Biochemist: A phenylalanine on one of the target's helices sits among side chains from all three binder helices. The target is a GAF domain-containing protein from Chloroflexota, possibly just one domain of it: MNNAHLANFLQLAKRVTQAERGLVVDGSETVVAMVGLDEDTLQTGNLQTLIRQTVRDALDENRAILSNNIIRDPSEAPDTNTAFRNLRLMVGIPVGHGGVVYLDKQVRNGVILRKDIEQLQRFGQYLIEHELTGMDADAMYEHYQQMNAPAS

The starting design is an 83-residue minibinder: DIDLEDIFEEMNNEKYYYDFDDDSDDDDDFEQELKILRNFKKLLRKALKYAEKNGDKELEEEVKDLIEAIDDLEEEAEEEFNR

Backbone model:
């Protein structure tokens, strides 16, 4: 599985879930791509620890996981009294060959839906099984919608 | 006595797992969405009591605002499910 496929799948997953931030790791747990995150943000507070735990839990279980986690955003609220301002849900989705997509979203902006998590997990496996690893994110989204749209 | 770090730790331990072979229906999806939101509110009500007990008005306001946002999300989810 190549890095371009993982980066495109991250873009798909963010779009489908309406997540605000995310990253994807390969089978060596190396960060391949990020959206809404950067290296400085990852190294502040407890964020990197929570992400690493989410990725590890998804890999160890070979299951997608959603957790209610508190993420103190040190760039927005360095003071402790604002810990609940940016409270986030976190999800990890295994995407085959040891890859995992991590996403998060502020709770005030909605829950990442079970159906989206389940459909993304199946679609990730489908792309690998059918050797469809050359699509860009827009093509992936169109294919995802065709496969998951309700029948008329 | 509950302190703020205990509430954070309880929140951080709430986890939901999804099997690769599961095929949820609309009822299952709706029930989990509400469960997630209600579990957040349960813990936020504990945080609210902590803030009131300690006279921390800034925290009290933030927690109340978040509870209200979650109430709105629950209402939206119920309307979507019931059409």
């Amino acid at each position: 599985m190549n890095n371009a496929h993982l980066a495109n799948f991250l873009q798909l997953a963010k779009r489908v879930t309406q997540a605000e931030r995310g990253l994807v790791v390969d089978g060596s747990e190396t960060v391949v791509a990020m959206v809404g995150l950067d290296e400085d943000t990852l190294q502040t507070g407890n964020l990197q620890t929570l992400i690493r735990q989410t990725v590890r839990d998804a890999l160890d279980e070979n299951r997608a996981i959603l957790s209610n986690n508190i993420i103190r955003d040190p760039s927005e609220a360095p003071d402790t009294n604002t810990a609940f301002r940016n409270l986030r849900l976190m999800v990890g989705i295994p995407v085959g060959h040891g890859g995992v997509v991590y996403l998060d979203k502020q709770v005030r902006n909605g829950v990442i839906l079970r159906k989206d998590i389940e459909q993304l997990q199946r679609f990730g496996q489908y792309l690998i099984e059918h050797e469809l690893t050359g699509m860009d994110a827009d093509a992936m989204y169109e294919h995802y919608q065709q496969m998951n749209a309700p029948a008329s | 006595d509950i302190d703020l770090e205990d509430i954070f730790e309880e929140m951080n331990n709430e986890k939901y797992y999804y099997d690769f072979d599961d095929d949820s229906d609309d009822d299952d999806d709706f029930e989990q969405e509400l469960k997630i939101l209600r579990n957040f509110k349960k813990l936020l009500r504990k945080a609210l009591k902590y803030a009131e007990k300690n006279g921390d008005k800034e925290l009290e306001e933030e927690v109340k605002d978040l509870i209200e946002a979650i109430d709105d999300l629950e209402e939206e989810a119920e309307e979507e499910f019931n059409r």

Structural biologist: That phenylalanine is the target's F84. Nearby, the binder's strand pairs with the target's A64 and L66, and an acidic binder loop faces the target's R114, E118 and R122. Every structure and outcome here is computed, not measured.

Biochemist: What does I36V do, in the binder's second helix?

Structural biologist: Predicted affinity is much lower. Isoleucine rests against the target's L66 and V111, whereas valine only grazes its N68. Being one carbon shorter probably leaves it out of reach of that hydrophobic patch.

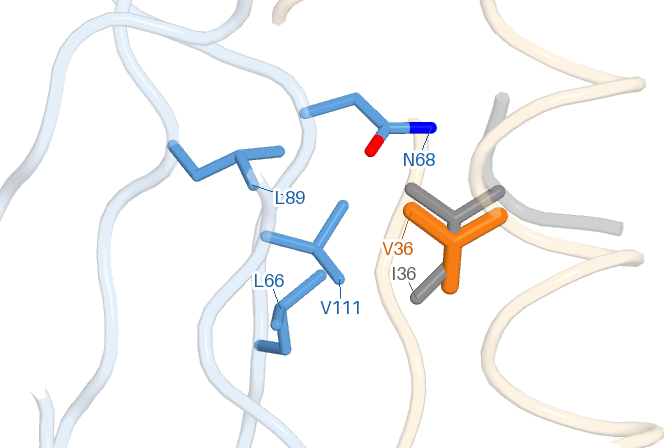
I36V beside target L66, N68, L89 and V111, with the old side chain gray, the new one orange and target residues blue. The close-ups each come from a single predicted structure, whose polar contacts are dashed; a bond that most other predictions lack is treated as absent in the text.

Biochemist: And E58G with L66F, both in the third helix?

Structural biologist: That mutant scores below the starting design. Binder L66 touches the target's R108; phenylalanine adds F84, L87 and V107, but the binder's I70 loses V107. Position 58 has little contact either way. The ring may crowd its neighbors, or glycine may destabilize the helix.

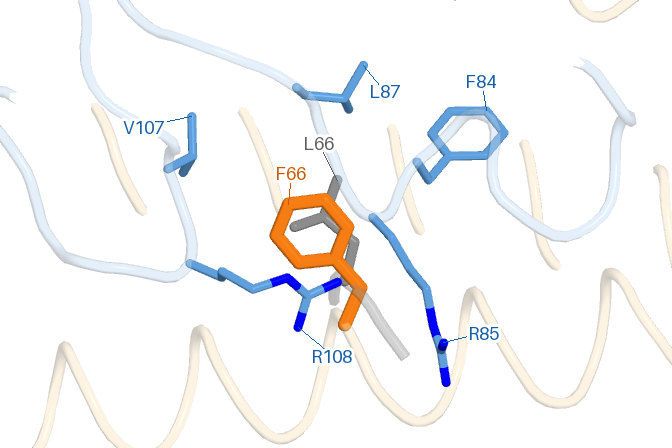
L66F with target F84, L87, V107 and R108.

Biochemist: What about F40I, in the second helix?

Structural biologist: The modelled interface improves, and this becomes the working design. Phenylalanine contacts the target's N68, L87, L89 and V107, while isoleucine keeps only N68 and V107. Binder M11, Y18 and D29 gain hydrogen bonds, so the smaller side chain may let the surrounding interface settle.

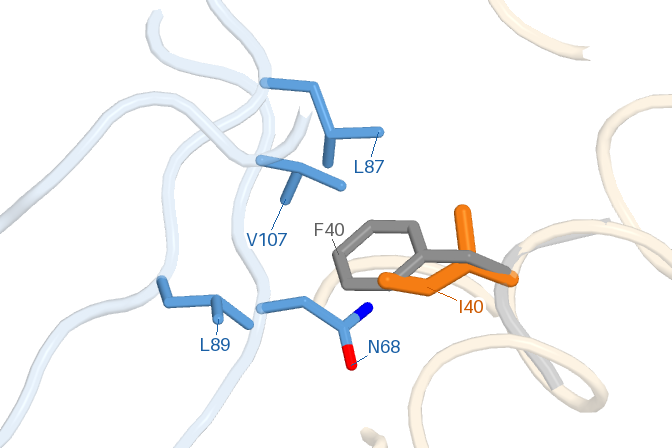
F40I with target N68, L87, L89 and V107.

Biochemist: With I40 in place, how do E33R and L66H fare?

Structural biologist: They are predicted to bind more weakly. Arginine keeps the glutamate's contact with the target's V111 and adds L113. Histidine gives up leucine's packing against target L87 and hydrogen-bonds to the F84 backbone. Either substitution could be responsible.

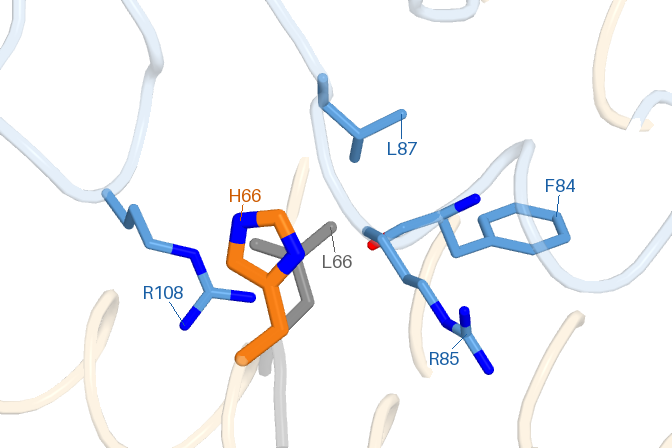
L66H with target F84, R85, L87 and R108.

Biochemist: What happens with L4A in the first helix and D22S in the acidic loop?

Structural biologist: Predicted affinity is lower. L4 leans on the target's T80, whereas alanine makes no lasting contact. Serine removes a negative charge near target E118 and keeps the backbone hydrogen bond to R122. That relief may not repay the lost packing, though neither substitution appears alone.

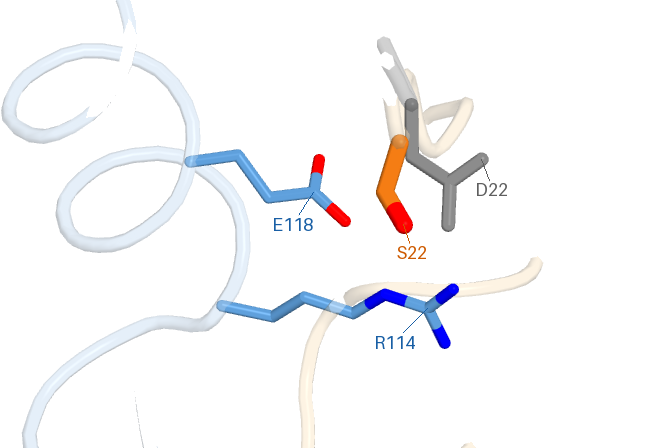
D22S with target R114 and E118.

Biochemist: And L66H by itself?

Structural biologist: It is disfavored by the calculation. Histidine retains leucine's contacts with the target's L87 and R108 and adds a hydrogen bond to the F84 backbone, but binder M11 loses L87 and its bond to N68. A ring may fit here less comfortably than leucine, as the phenylalanine mutant also suggests.

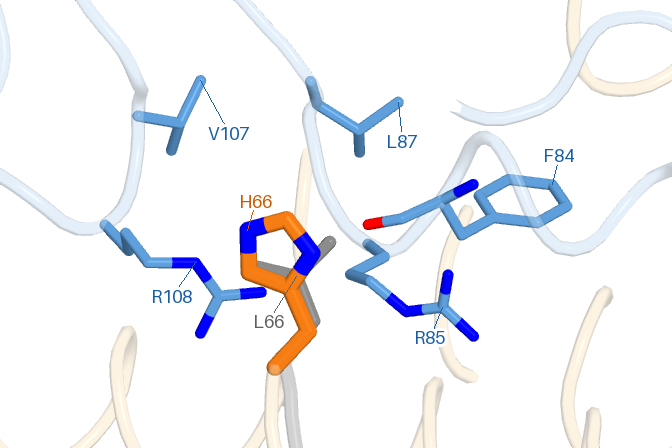
L66H with target F84, L87, V107 and R108.

Biochemist: Does I2P, near the binder's N terminus, change anything?

Structural biologist: The predicted affinity is essentially unchanged, so the working design stays. Neither residue holds a contact with the target, and proline's backbone restriction presumably matters little ahead of the first helix.

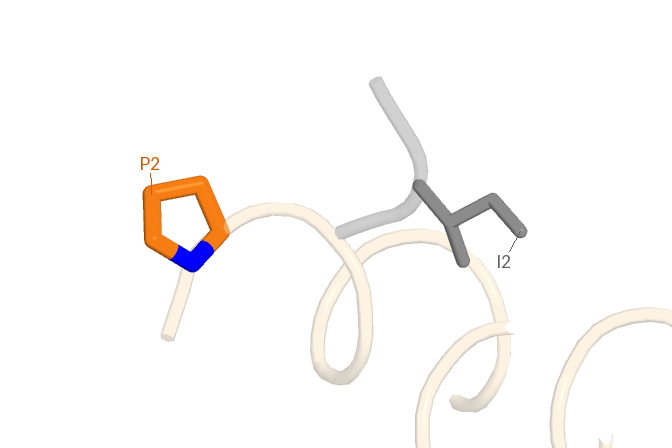
I2P, with the old binder overlaid on the new pose and no target residue near enough to draw.

Biochemist: How about Y18W in the strand, with F20Q just beyond it?

Structural biologist: The modelled interface deteriorates sharply. Y18 pairs backbones with the target's A64 and lies against a surface including L66, R114, I117 and E118. Tryptophan keeps some packing but loses the pairing, perhaps through its bulk. Glutamine also surrenders F20's packing against target N62, Q121 and Q125, so both may contribute.

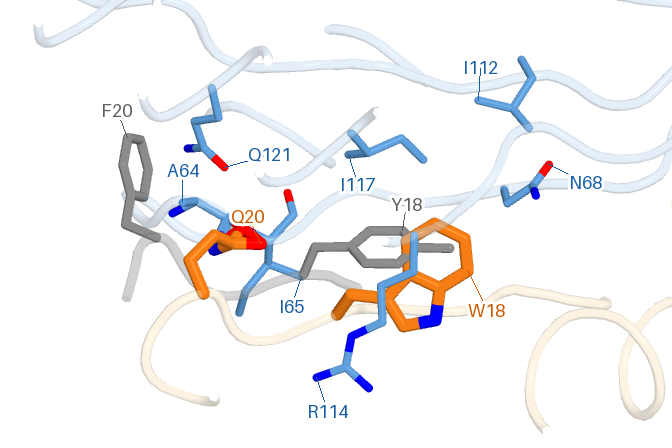
Y18W and F20Q with target A64, I65, R114, I117 and Q121.

Biochemist: What comes of F20I together with I36F?

Structural biologist: This mutant scores far below the working design. Isoleucine 20 keeps the target's Q121 and Q125, trading N62 for R122. Phenylalanine 36 extends from target V111 to L66, N68 and L89, while binder Y16 loses target L66. The ring may intrude on the strand's packing; with the valine result, that suggests a narrow size preference at 36.

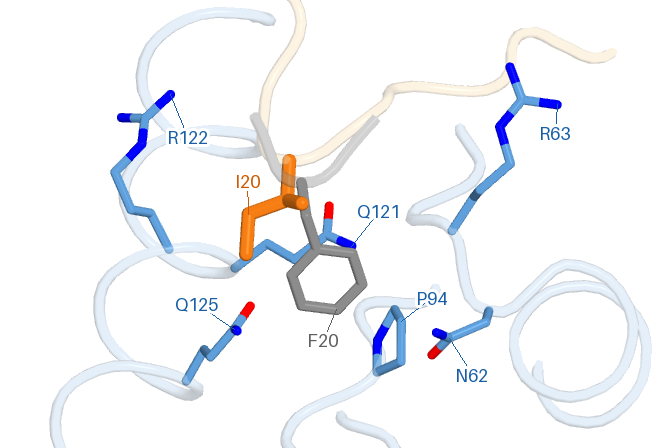
F20I with target N62, Q121, R122 and Q125.

Biochemist: And I40L with A69V?

Structural biologist: Predicted affinity is far lower. Leucine keeps the target's V107 but swaps N68 for I70, and the hydrogen bonds that binder M11 and Y18 gained with isoleucine disappear. Valine touches target R108 as alanine does, but is less suited to a helix. Branching at 40 may matter, though the substitutions cannot be separated.

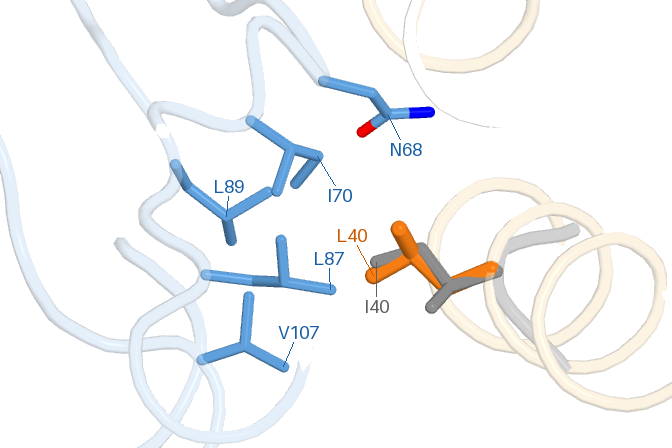
I40L with target N68, I70 and V107.

Biochemist: What about N12T in the first helix, with L66K?

Structural biologist: The calculation strongly disfavors them, and gives no reliable binding arrangement, so the new contacts are unknown. N12 normally hydrogen-bonds to the backbone of target I70, which the shorter threonine might not reach. Lysine would replace leucine with a positive charge beside target L87 and R108, plausibly a poor match for both.

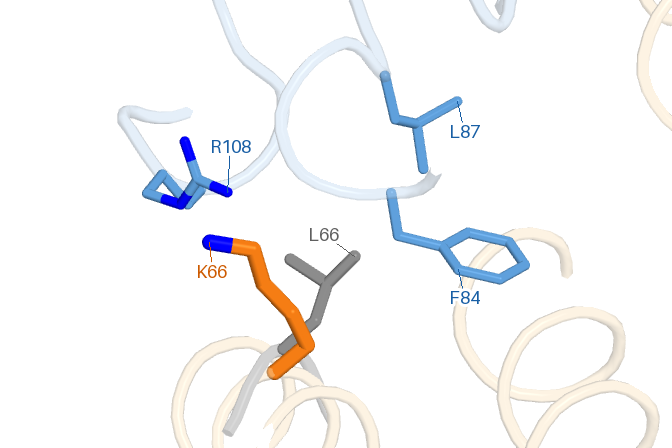
L66K overlaid on the earlier design's pose, with target F84, L87 and R108.

Biochemist: How does V63H do, in the third helix?

Structural biologist: It is predicted to bind much more weakly. Valine sits against the target's F84, whereas histidine only brushes F84 and A83, and binder F8 loses A83. The cluster around that phenylalanine seems to need a compact, nonpolar partner here.

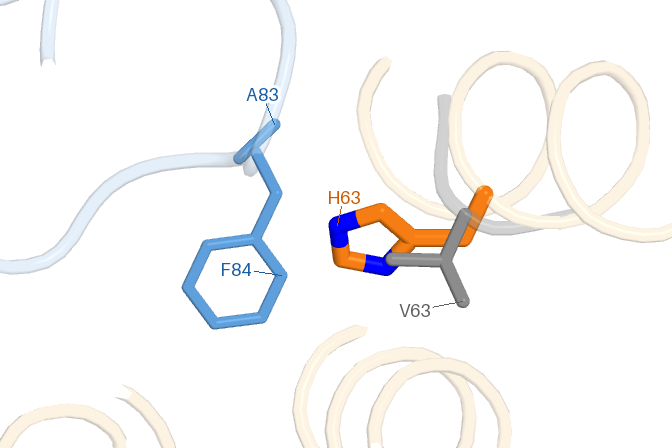
V63H with target A83 and F84.

Biochemist: And Y18L combined with L59K?

Structural biologist: The modelled interface deteriorates greatly. Leucine 18 preserves the pairing with target A64 but loses tyrosine's contacts with I65, L66, E118 and Q121. Lysine 59 keeps the leucine's contact with target F84, loses T80 and brings a charge to the hydrophobic cluster. Either could be costly, but strand pairing alone appears insufficient.

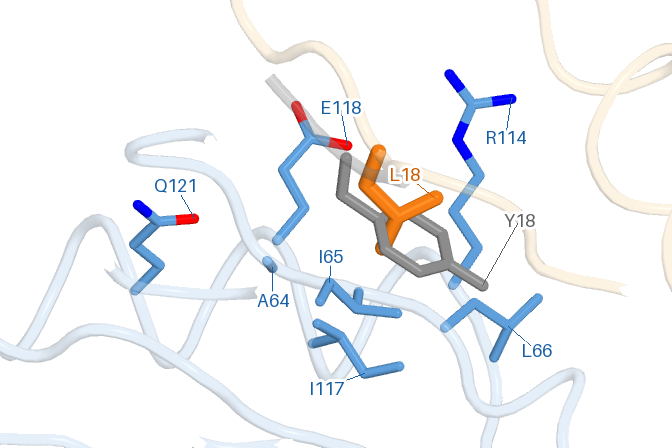
Y18L with target A64, L66, R114, I117 and E118.

Biochemist: What does Y18E with L44M give?

Structural biologist: A much lower predicted affinity. Glutamate loses the tyrosine's pairing and packing, merely skimming the target's R63. Methionine 44 keeps leucine's contact with target F84 and adds L87. Losing tyrosine is the likelier cause, since a carboxylate suits its partly hydrophobic site poorly, but that is an inference.

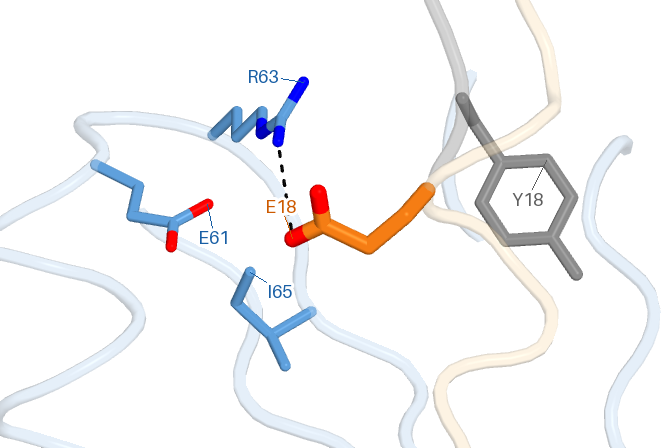
Y18E with target E61, R63 and I65, the old binder overlaid on the new pose.

Biochemist: How about F8R in the first helix, with D19N?

Structural biologist: The pair scores below the working design. F8 contacts the target's I70, R72, A83 and F84. Arginine keeps I70 and hydrogen-bonds to the T80 backbone, but puts positive charge near R72. Asparagine forfeits D19's salt bridge to target R63. Both changes plausibly worsen the charge match.

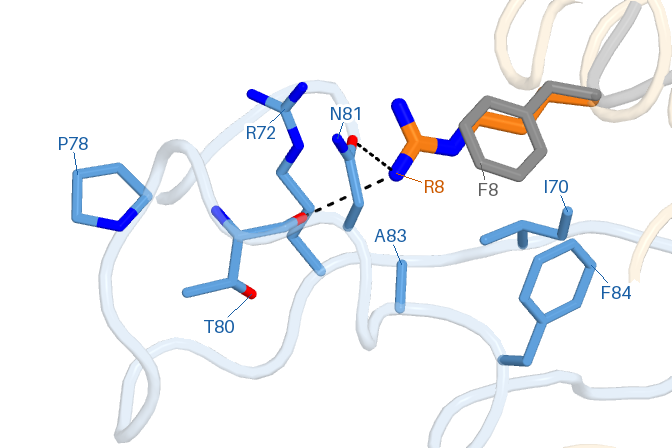
F8R with target I70, R72, T80, A83 and F84.

Biochemist: And F8I?

Structural biologist: It scores about level with the working design, which is retained. Of the phenylalanine's partners, isoleucine keeps only target I70. The ring's wider reach thus looks dispensable, which points toward charge, at 8 or 19, as the previous mutant's problem.

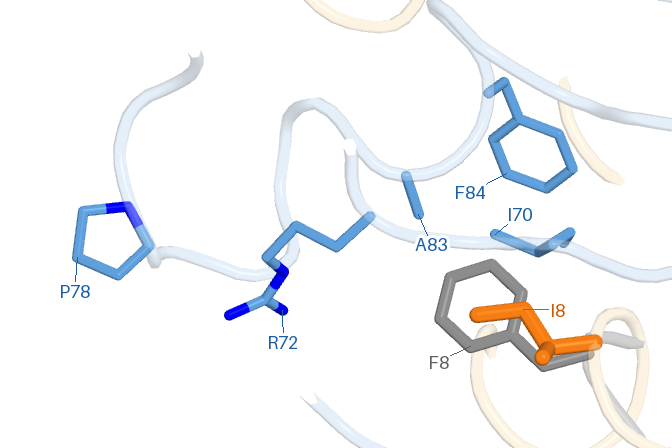
F8I with target I70, R72, A83 and F84.

Biochemist: What about E14Q, just before the strand, and Y17V within it?

Structural biologist: Predicted affinity is higher, and both are carried forward. E14 simply rests against the target's N68, while glutamine adds backbone and side-chain hydrogen bonds; its amide can donate as well as accept. Valine, a good strand former, keeps tyrosine's contacts with target R63 and I65 and drops E61. Either or both may account for the gain.

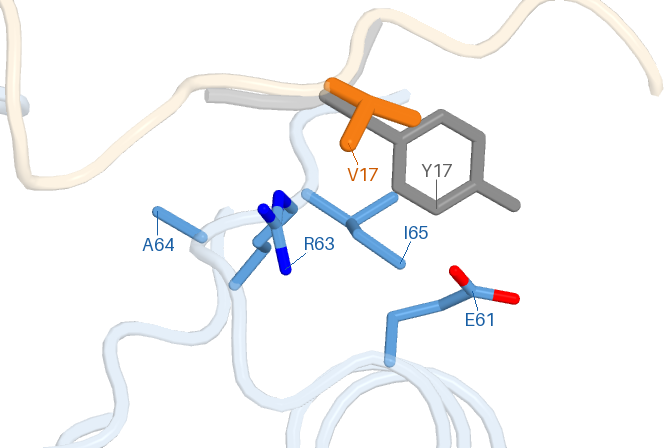
Y17V with target E61, R63, A64 and I65.

Biochemist: Which design is best overall?

Structural biologist: The one carrying F40I, E14Q and Y17V, which scores above the start and has a confidently predicted interface: DIDLEDIFEEMNNQKYVYDFDDDSDDDDDFEQELKILRNIKKLLRKALKYAEKNGDKELEEEVKDLIEAIDDLEEEAEEEFNR

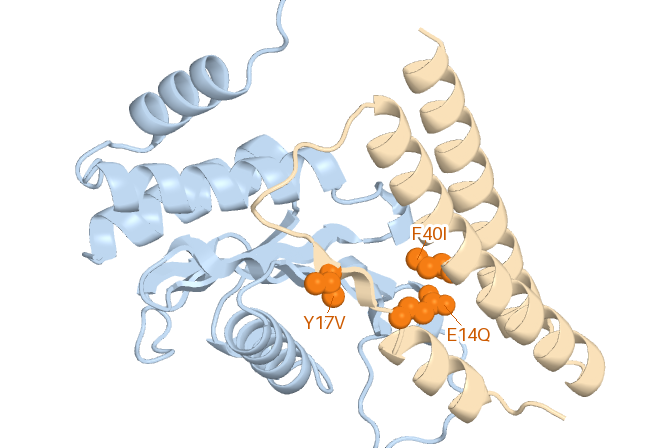
The final complex, with the target pale blue, the binder pale orange and side chains that differ from the start as orange spheres.

Biochemist: So what does this target want from a binder?

Structural biologist: The predictions favor backbone pairing with the target's A64, L66 and N68, supported by tyrosine at binder position 18, although every replacement of that tyrosine comes with another substitution. Glutamine at 14 and valine at 17 are favored as a pair.

Around the target's F84 and L87, the predictions favor aliphatic binder side chains, particularly V63 and L66, while position 8 accepts phenylalanine or isoleucine. Isoleucine is preferred at binder position 40, against target N68 and V107, and at 36, although its contact with V111 is absent from the final model. The best design also keeps binder F20 against target Q121 and Q125, and salt bridges from E5, K15, D19 and D23 to the target's R72, D57, R63 and R122, respectively.

The calculations argue against shortening position 36, placing rings at 40, 63 or 66, and probably bringing positive charge near the target's arginines. Extra contacts from one side chain are no guarantee of tighter predicted binding when its neighbors lose theirs.